The target is an anti-sigma regulatory factor from a Marinimicrobia bacterium, or possibly one domain of it.

Target sequence: MVSNNFPKGTEVDLKIPMVPDMELAAAKTAEAMAEYAHFSDDEIEEIKMAIIETCINAFEHSESMDRNVYITFHVDKKKMVVQIMDKGKGFVKKDVETPDIAKKIHAEYKRGWGMQLIESLMDEVDIQSGDDGTVVSLTKFI

Starting binder sequence: SRRRLAPVAFMLMLRRFARSASGSPSPPQAERRAARQARTGLSRAEVAEMLLERYIHWRERAQ

Predicted starting complex, target first:
């Protein structure tokens, strides 16, 4: 993505291994950025909880060979967006030409990952799965 | 000493979250929170308790 066409916000990239305590490192990073963006303490707790749950889901269910989770934190004047990606086994490769609607339906079949919890904490939640892994996008509006 | 893991601090935060609405949310935040609760059917306390249980199980299995 070329960032030149958008208003600049603050961005941080984090790579964490799929081992205990790394989900807390992601949460601490989110806390620092949410404080910078002036989220309330209650909102910061919600963001941290959602990130921890998303990381745990990836640690428990990802079949990625590299055993890392890649996280991008974006903060601008209106919102914080956290994208949490793993390079799963790509078990959906057989459906690579599936439309976006079908990908969202496929992600709903994986909702047993605690999606209900995450949806109760964040304003928007999007899951995209494909042959190169899963990306969970979490949005909280300021 | 402080050899206890950061997880204890997080679990304590979850329990506080379940029992309080620390700070009054702004009107737009309160509206968005209500929408999330209506959409998911989960109260604030239920979310915190479910996450606490999941986190404890994650920690136990990771050891």
């Amino acid at each position: 993505m070329v960032s030149n066409n958008f208003p600049k916000g603050t961005e941080v990239d984090l790579k964490i291994p799929m081992v205990p305590d790394m989900e807390l490192a992601a949460a601490k990073t989110a806390e620092a950025m949410a404080e910078y963006a002036h989220f309330s303490d209650d909102e910061i707790e919600e963001i941290k909880m959602a990130i921890i749950e998303t990381c745990i889901n990836a640690f428990e269910h990802s079949e990625s060979m590299d055993r890392n989770v890649y996280i991008t934190f974006h903060v601008d004047k209106k919102k914080m967006v956290v994208q949490i990606m793993d390079k799963g086994k790509g078990f959906v490769k057989k459906d690579v030409e599936t439309p976006d609607i079908a990908k969202k339906i496929h992600a709903e079949y994986k909702r047993g990952w605690g999606m209900q919890l995450i949806e109760s904490l964040m304003d928007e939640v999007d899951i995209q799965s494909g042959d190169d892994g899963t990306v969970v996008s979490l949005t909280k509006f300021i | 000493s402080r050899r206890r893991l950061a997880p204890v601090a997080f679990m304590l935060m979850l329990r506080r979250f379940a029992r309080s609405a620390s700070g009054s949310p702004s009107p737009p935040q309160a509206e968005r929170r209500a929408a999330r609760q209506a959409r998911t059917g989960l109260s604030r306390a239920e979310v915190a308790e479910m996450l606490l249980e999941r986190y404890i199980h994650w920690r136990e299995r990771a050891q």

All structures and effects described here were expected from computer modelling, not measured, and may not reflect real binding.

The first step combined the binder mutations F17T, R36L and R59K. In helix 1, F17 had rested against target E45, E46 and M49. In helix 2, R36 had formed salt bridges with target E46 and D123 and a hydrogen bond to the S120 backbone, while R59 in helix 3 had paired with target D21. In this variant, predicted recognition of the target was far poorer than in the starting design, which remained the baseline. The complex could not be modelled reliably. Losing an aromatic ring and a paired charge may both have mattered, but their effects could not be separated.

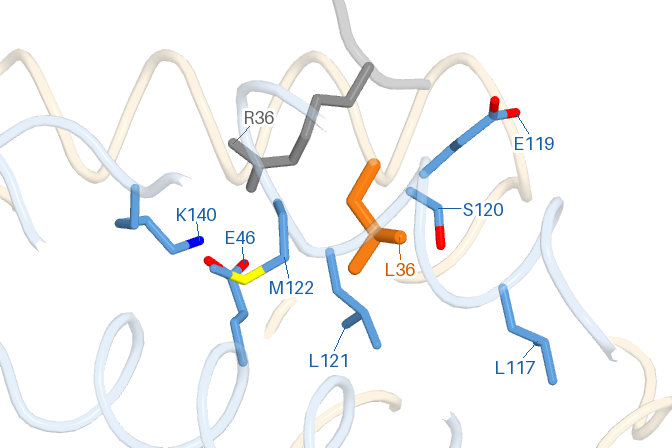
R36L, laid onto the earlier design's pose near target E46, S120 and L121, with the old side chain gray, the new one orange and target residues blue. Dashes in these pictures mark polar contacts in a single prediction; the description keeps to bonds found in a majority of the models.

The next mutation, L51K, replaced a helix 3 leucine that lay against target M49 and E53. Following L51K, predicted binding was reduced, and the baseline stood. The lysine formed a salt bridge with E53 and touched target M49, I52 and L117, but binder T40 and W58 lost hydrogen bonds. The new ion pair probably did not repay the cost of placing a charge among nonpolar side chains.

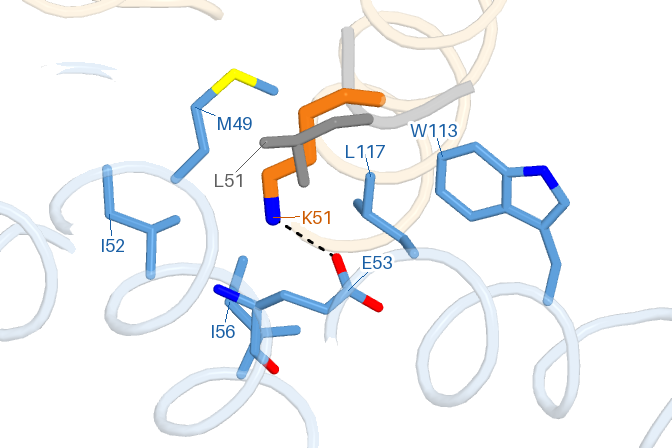
L51K among target M49, I52, E53 and L117.

R44Y exchanged a helix 3 arginine that had formed a salt bridge with target D42. The predicted binding outlook was negative, so R44 was kept. The tyrosine hydrogen-bonded to target E46 instead, while binder Q29 and R32 lost hydrogen bonds. A positive charge apparently suited this acidic patch better than a neutral ring.

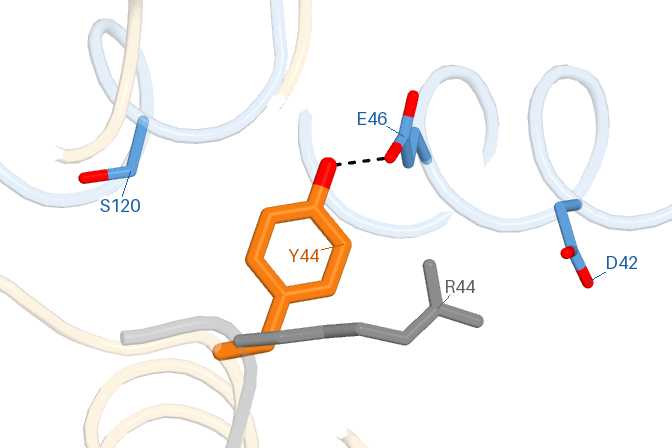
R44Y beside target D42 and E46.

Q29S shortened a helix 2 glutamine that had hydrogen-bonded to target E43 and the backbone of F141. The mutation was predicted to favor complex formation, and the variant became the baseline. Serine kept only the hydrogen bond to E43. The contacts did not explain the gain, although a short side chain gives up less freedom on binding.

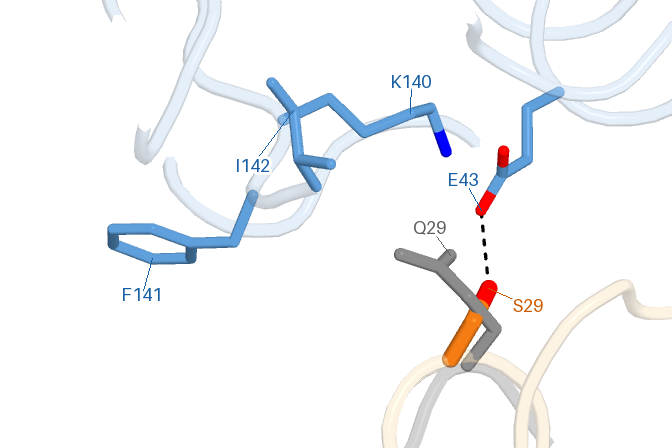
Q29S near target E43 and F141.

G23R, L42Y and L51N were then tested together. The binder's loop residue G23 had grazed target D42, loop residue L42 had leaned on target Q116, and L51 had met target M49 and E53. In this variant, modelled recognition was much poorer than in the baseline, and all three were discarded. R23 made a backbone hydrogen bond to D42, Y42 hardly reached Q116, and N51 touched M49 and target L117. Binder R44 lost its salt bridge. A polar residue at position 51 may again have been costly, though it was not isolated here.

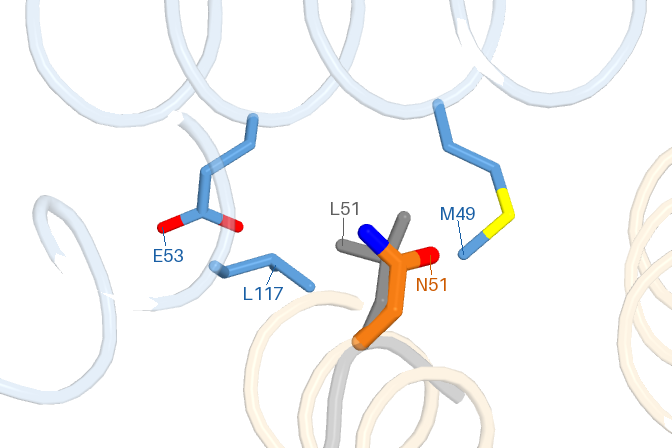
L51N with target M49, E53 and L117.

Another step joined P25N, L51Y and R59H. Binder P25, in a loop, had touched target S40, L51 had lain against target M49 and E53, and R59 had paired with target D21. Following these mutations, predicted binding was sharply reduced, and the baseline was retained. N25 made no lasting contact, Y51 hydrogen-bonded to the backbone of M49 and E53, and H59 traded the salt bridge for contacts with target P20 and E23. Binder F10 lost M49, so the bulky tyrosine may have displaced helix 1, but the other mutations could equally have been responsible.

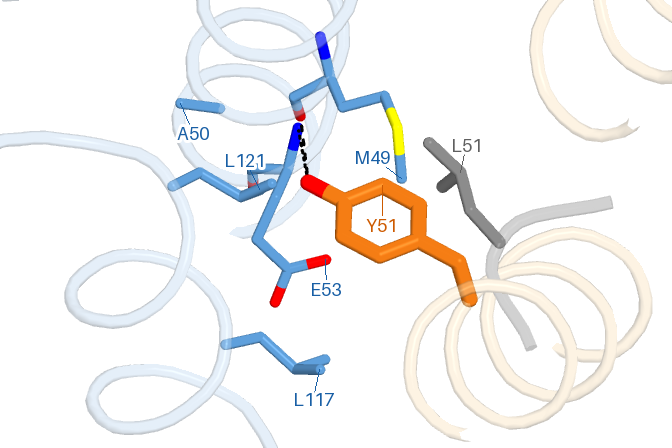
L51Y among target M49, E53, L117 and L121.

L14A trimmed a helix 1 leucine that had pressed against target M49. The computed binding outlook was strongly negative, and the leucine stayed. Alanine scarcely reached M49, binder F10 lost it too, and both P7 and F10 parted from target L24. The leucine's bulk probably helped seat the whole helix on this hydrophobic surface.

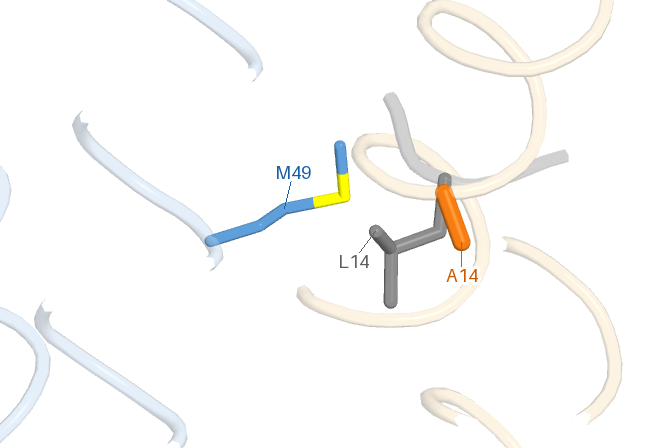
L14A facing target M49.

S43T altered a binder loop residue that had no persistent contact with the target. It was predicted to leave complex formation essentially unaffected and was not adopted. Threonine also stayed clear of the target, so its extra methyl group presumably had little to influence.

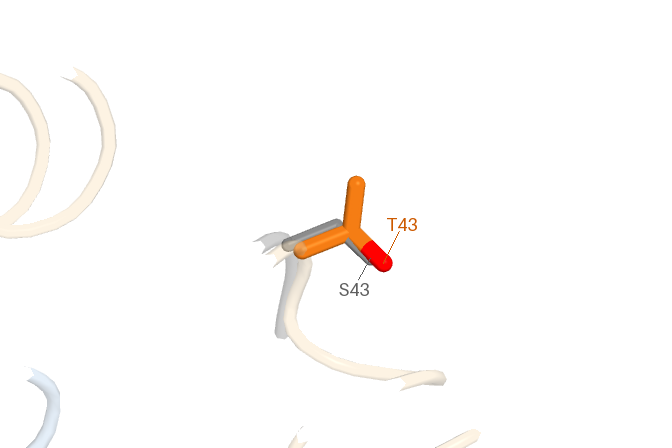
S43T, with no target residue close enough to be drawn.

R36K changed the helix 2 arginine that bridged target E46 and D123, lay along S120, L121 and M122, and hydrogen-bonded to the S120 backbone. In the R36K variant, expected recognition was far poorer than in the baseline, which was kept. Lysine preserved both salt bridges, but its hydrogen bond went to the L121 backbone, and binder R33 lost its pairing with target D42. Charge alone seemed insufficient. The site probably needed arginine's broad guanidinium group, which the leucine of the first step also lacked.

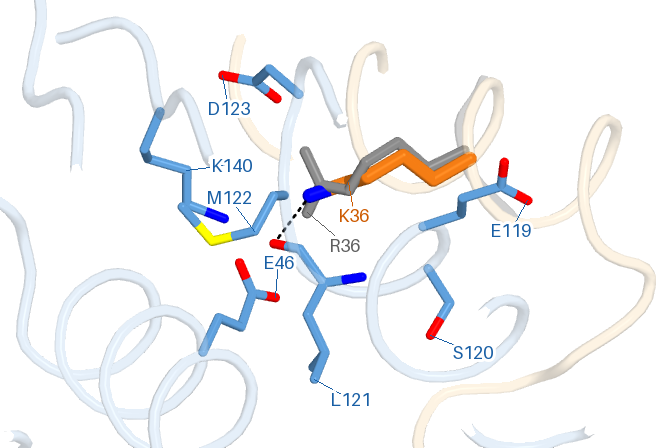
R36K among target E46, S120, L121 and D123.

The following step brought together R33K, T40H and R61Y. In helix 2, R33 had paired with target D42 and E46, and T40 had hydrogen-bonded to target S120 and, through the backbone, Q116. In helix 3, R61 had only brushed target E60. After these mutations, modelled binding was reduced, and none was carried forward. K33 kept the salt bridges, H40 remained against target E119 and S120 without the hydrogen bonds, and Y61 found no stable partner. Losing threonine's hydrogen bonds was a plausible cause, though not one tested alone.

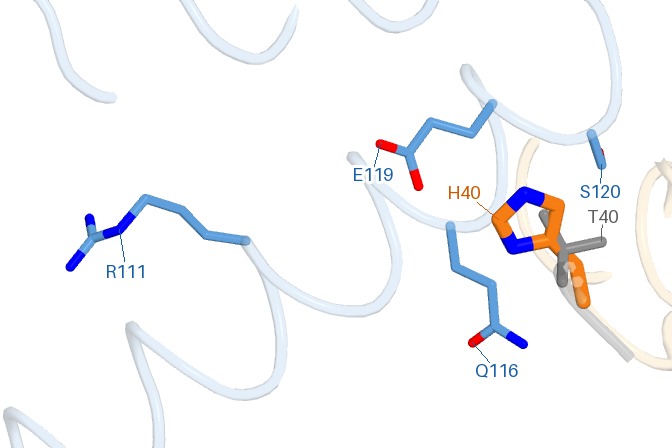
T40H near target Q116, E119 and S120.

R54V replaced a helix 3 arginine that had formed salt bridges with target E53 and E60 and a hydrogen bond with N57. The predicted outlook for binding was markedly negative, leaving the baseline in place. Valine touched E53 and target I56 but could make none of those polar bonds. This acidic stretch appeared to need a long, positive side chain.

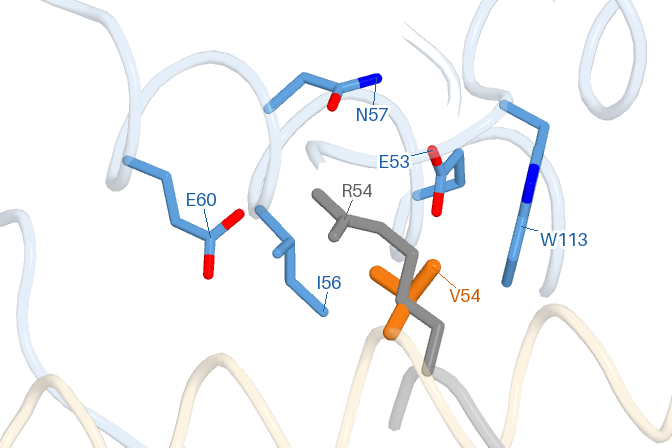
R54V beside target E53, I56, N57 and E60.

F17E exchanged the helix 1 phenylalanine that had covered target E45, E46 and M49. It was predicted to disfavor complex formation strongly and was rejected. The glutamate sat against the like charge of E45, and binder F10 and M13 both lost M49. Repulsion probably added to the loss of nonpolar cover, the latter shared with the earlier F17T.

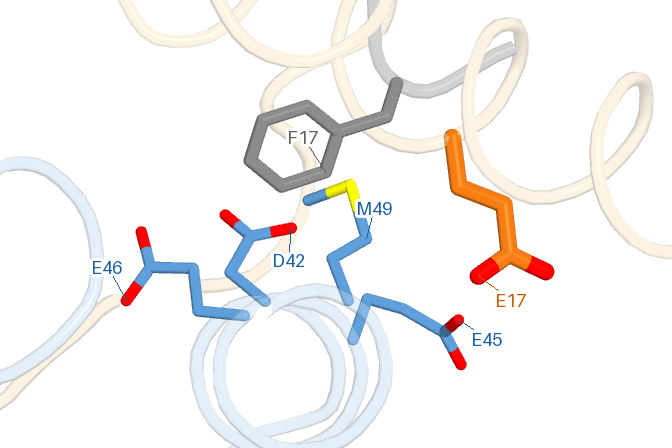
F17E near target E45, E46 and M49.

P25I, L42K and R54Y came next. In the binder's loops, P25 had touched target S40 and L42 had touched target Q116, while R54 had bonded to target E53, N57 and E60. In this variant, computed recognition fell far below that of the baseline, which stood. I25 and K42 made only glancing contacts. Y54 hydrogen-bonded to E53 and met target W113 and L117, while binder P7 and F10 lost target L24. The result was consistent with a need for charge at position 54, although the loop mutations may have contributed.

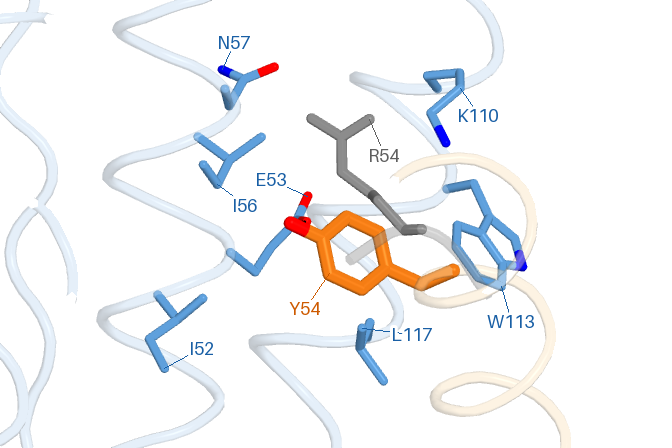
R54Y among target E53, N57, W113 and L117.

F10R changed a helix 1 phenylalanine that had nestled among target L24, M49 and I52. Following F10R, predicted binding was greatly reduced, so F10 was retained. The arginine formed a salt bridge with target E23 in place of those contacts, and binder P7 and L14 lost their hydrophobic partners too. An ion pair was apparently a poor substitute for a ring on this nonpolar patch.

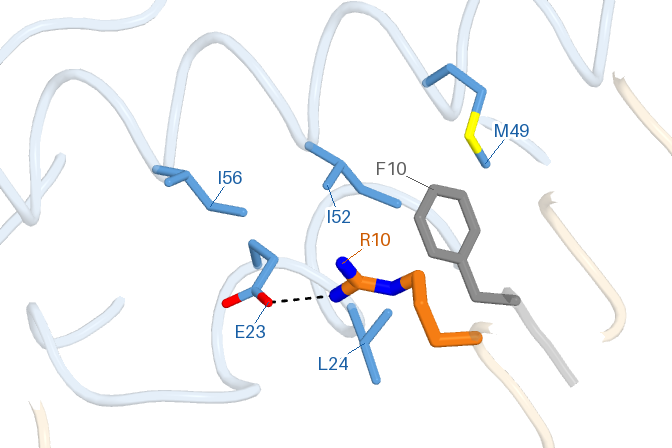
F10R near target E23, L24, M49 and I52.

Y55R replaced a helix 3 tyrosine that had lain against target E23, I52 and I56. The modelled binding outlook was strongly negative, and the baseline was unchanged. Arginine paired with target D21 and E23 but left both isoleucines, and binder L14 and R44 lost contacts. As at position 10, covering nonpolar surface seemed to be worth more than new salt bridges.

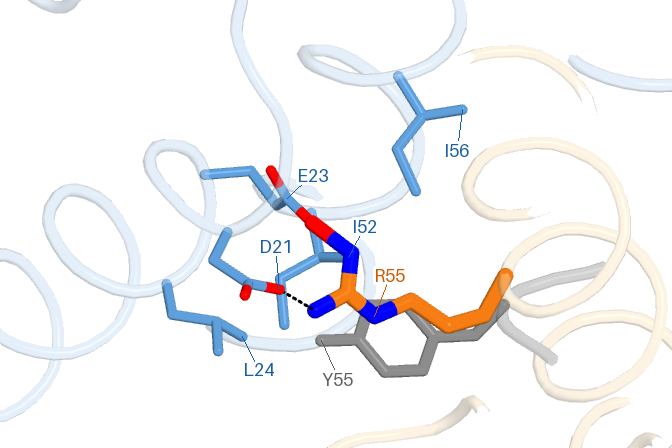
Y55R near target D21, E23, I52 and I56.

A further step combined S20A in a loop, P28E in helix 2 and E60R in helix 3 of the binder. None of the original residues had made sustained contact with the target. Together the mutations were predicted to favor complex formation, and all three entered the baseline. The new residues also stayed off the target. Binder M50 gained contact with target W113, but it had done so in poorer variants too. The benefit may have been indirect, through binder stability or charge distribution, and could not be assigned to one mutation.

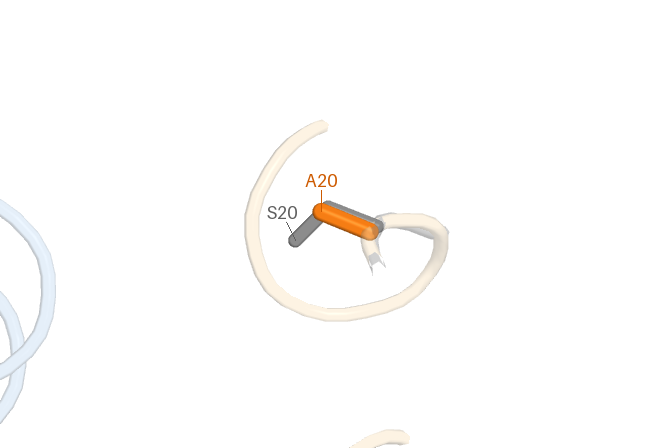
S20A, with no target residue near enough to be shown.

A6S added a hydroxyl group to the loop just before helix 1, where alanine had lightly touched target L24. In the A6S variant, predicted recognition was improved over the baseline, and the mutation was kept. Serine touched L24 just as lightly, but binder L5 now rested against it. Serine may have shaped the start of the helix so as to bring this leucine into place.

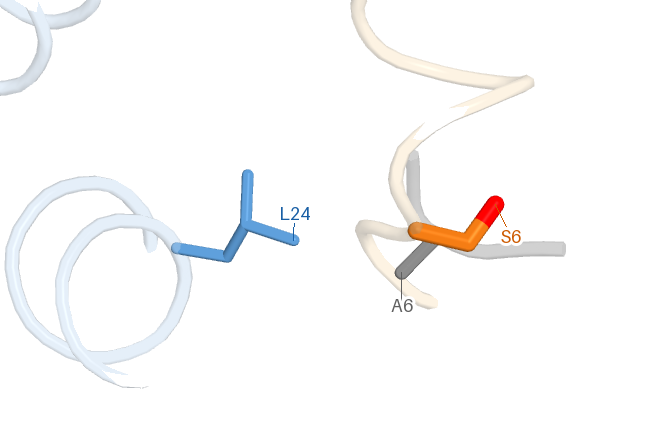
A6S beside target L24.

The best design overall carried A6S, S20A, P28E, Q29S and E60R. It was predicted to bind far better than the starting design, and its interface was modelled with confidence.

Final binder sequence: SRRRLSPVAFMLMLRRFARAASGSPSPESAERRAARQARTGLSRAEVAEMLLERYIHWRRRAQ

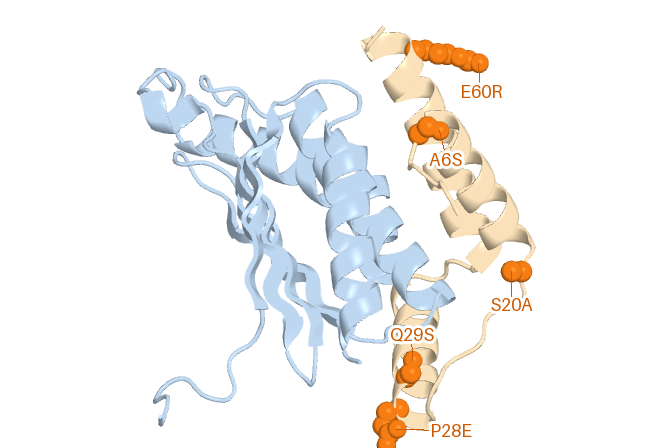
The final complex, with the target pale blue, the binder pale orange and the side chains that differ from the start as orange spheres.

For this target, the predictions favored a hydrophobic core flanked by positive charges. Binder F10, L14, F17, L51 and Y55 supplied aromatic or leucine side chains to the surface around target L24, M49 and I52. Arginine was preferred at binder position 36 for target E46 and D123, at 44 for target D42, and at 54 for target E53 and N57. Binder R32, R33, T40, W58 and R59 also contributed contacts but were not tested individually. The predicted gains came at the margins, from serines at positions 6 and 29 and a joint change of residues outside the interface. The predictions argued against shrinking the core side chains, charging them even to gain a salt bridge, placing an acid beside target E45, or treating lysine as equivalent to arginine at position 36.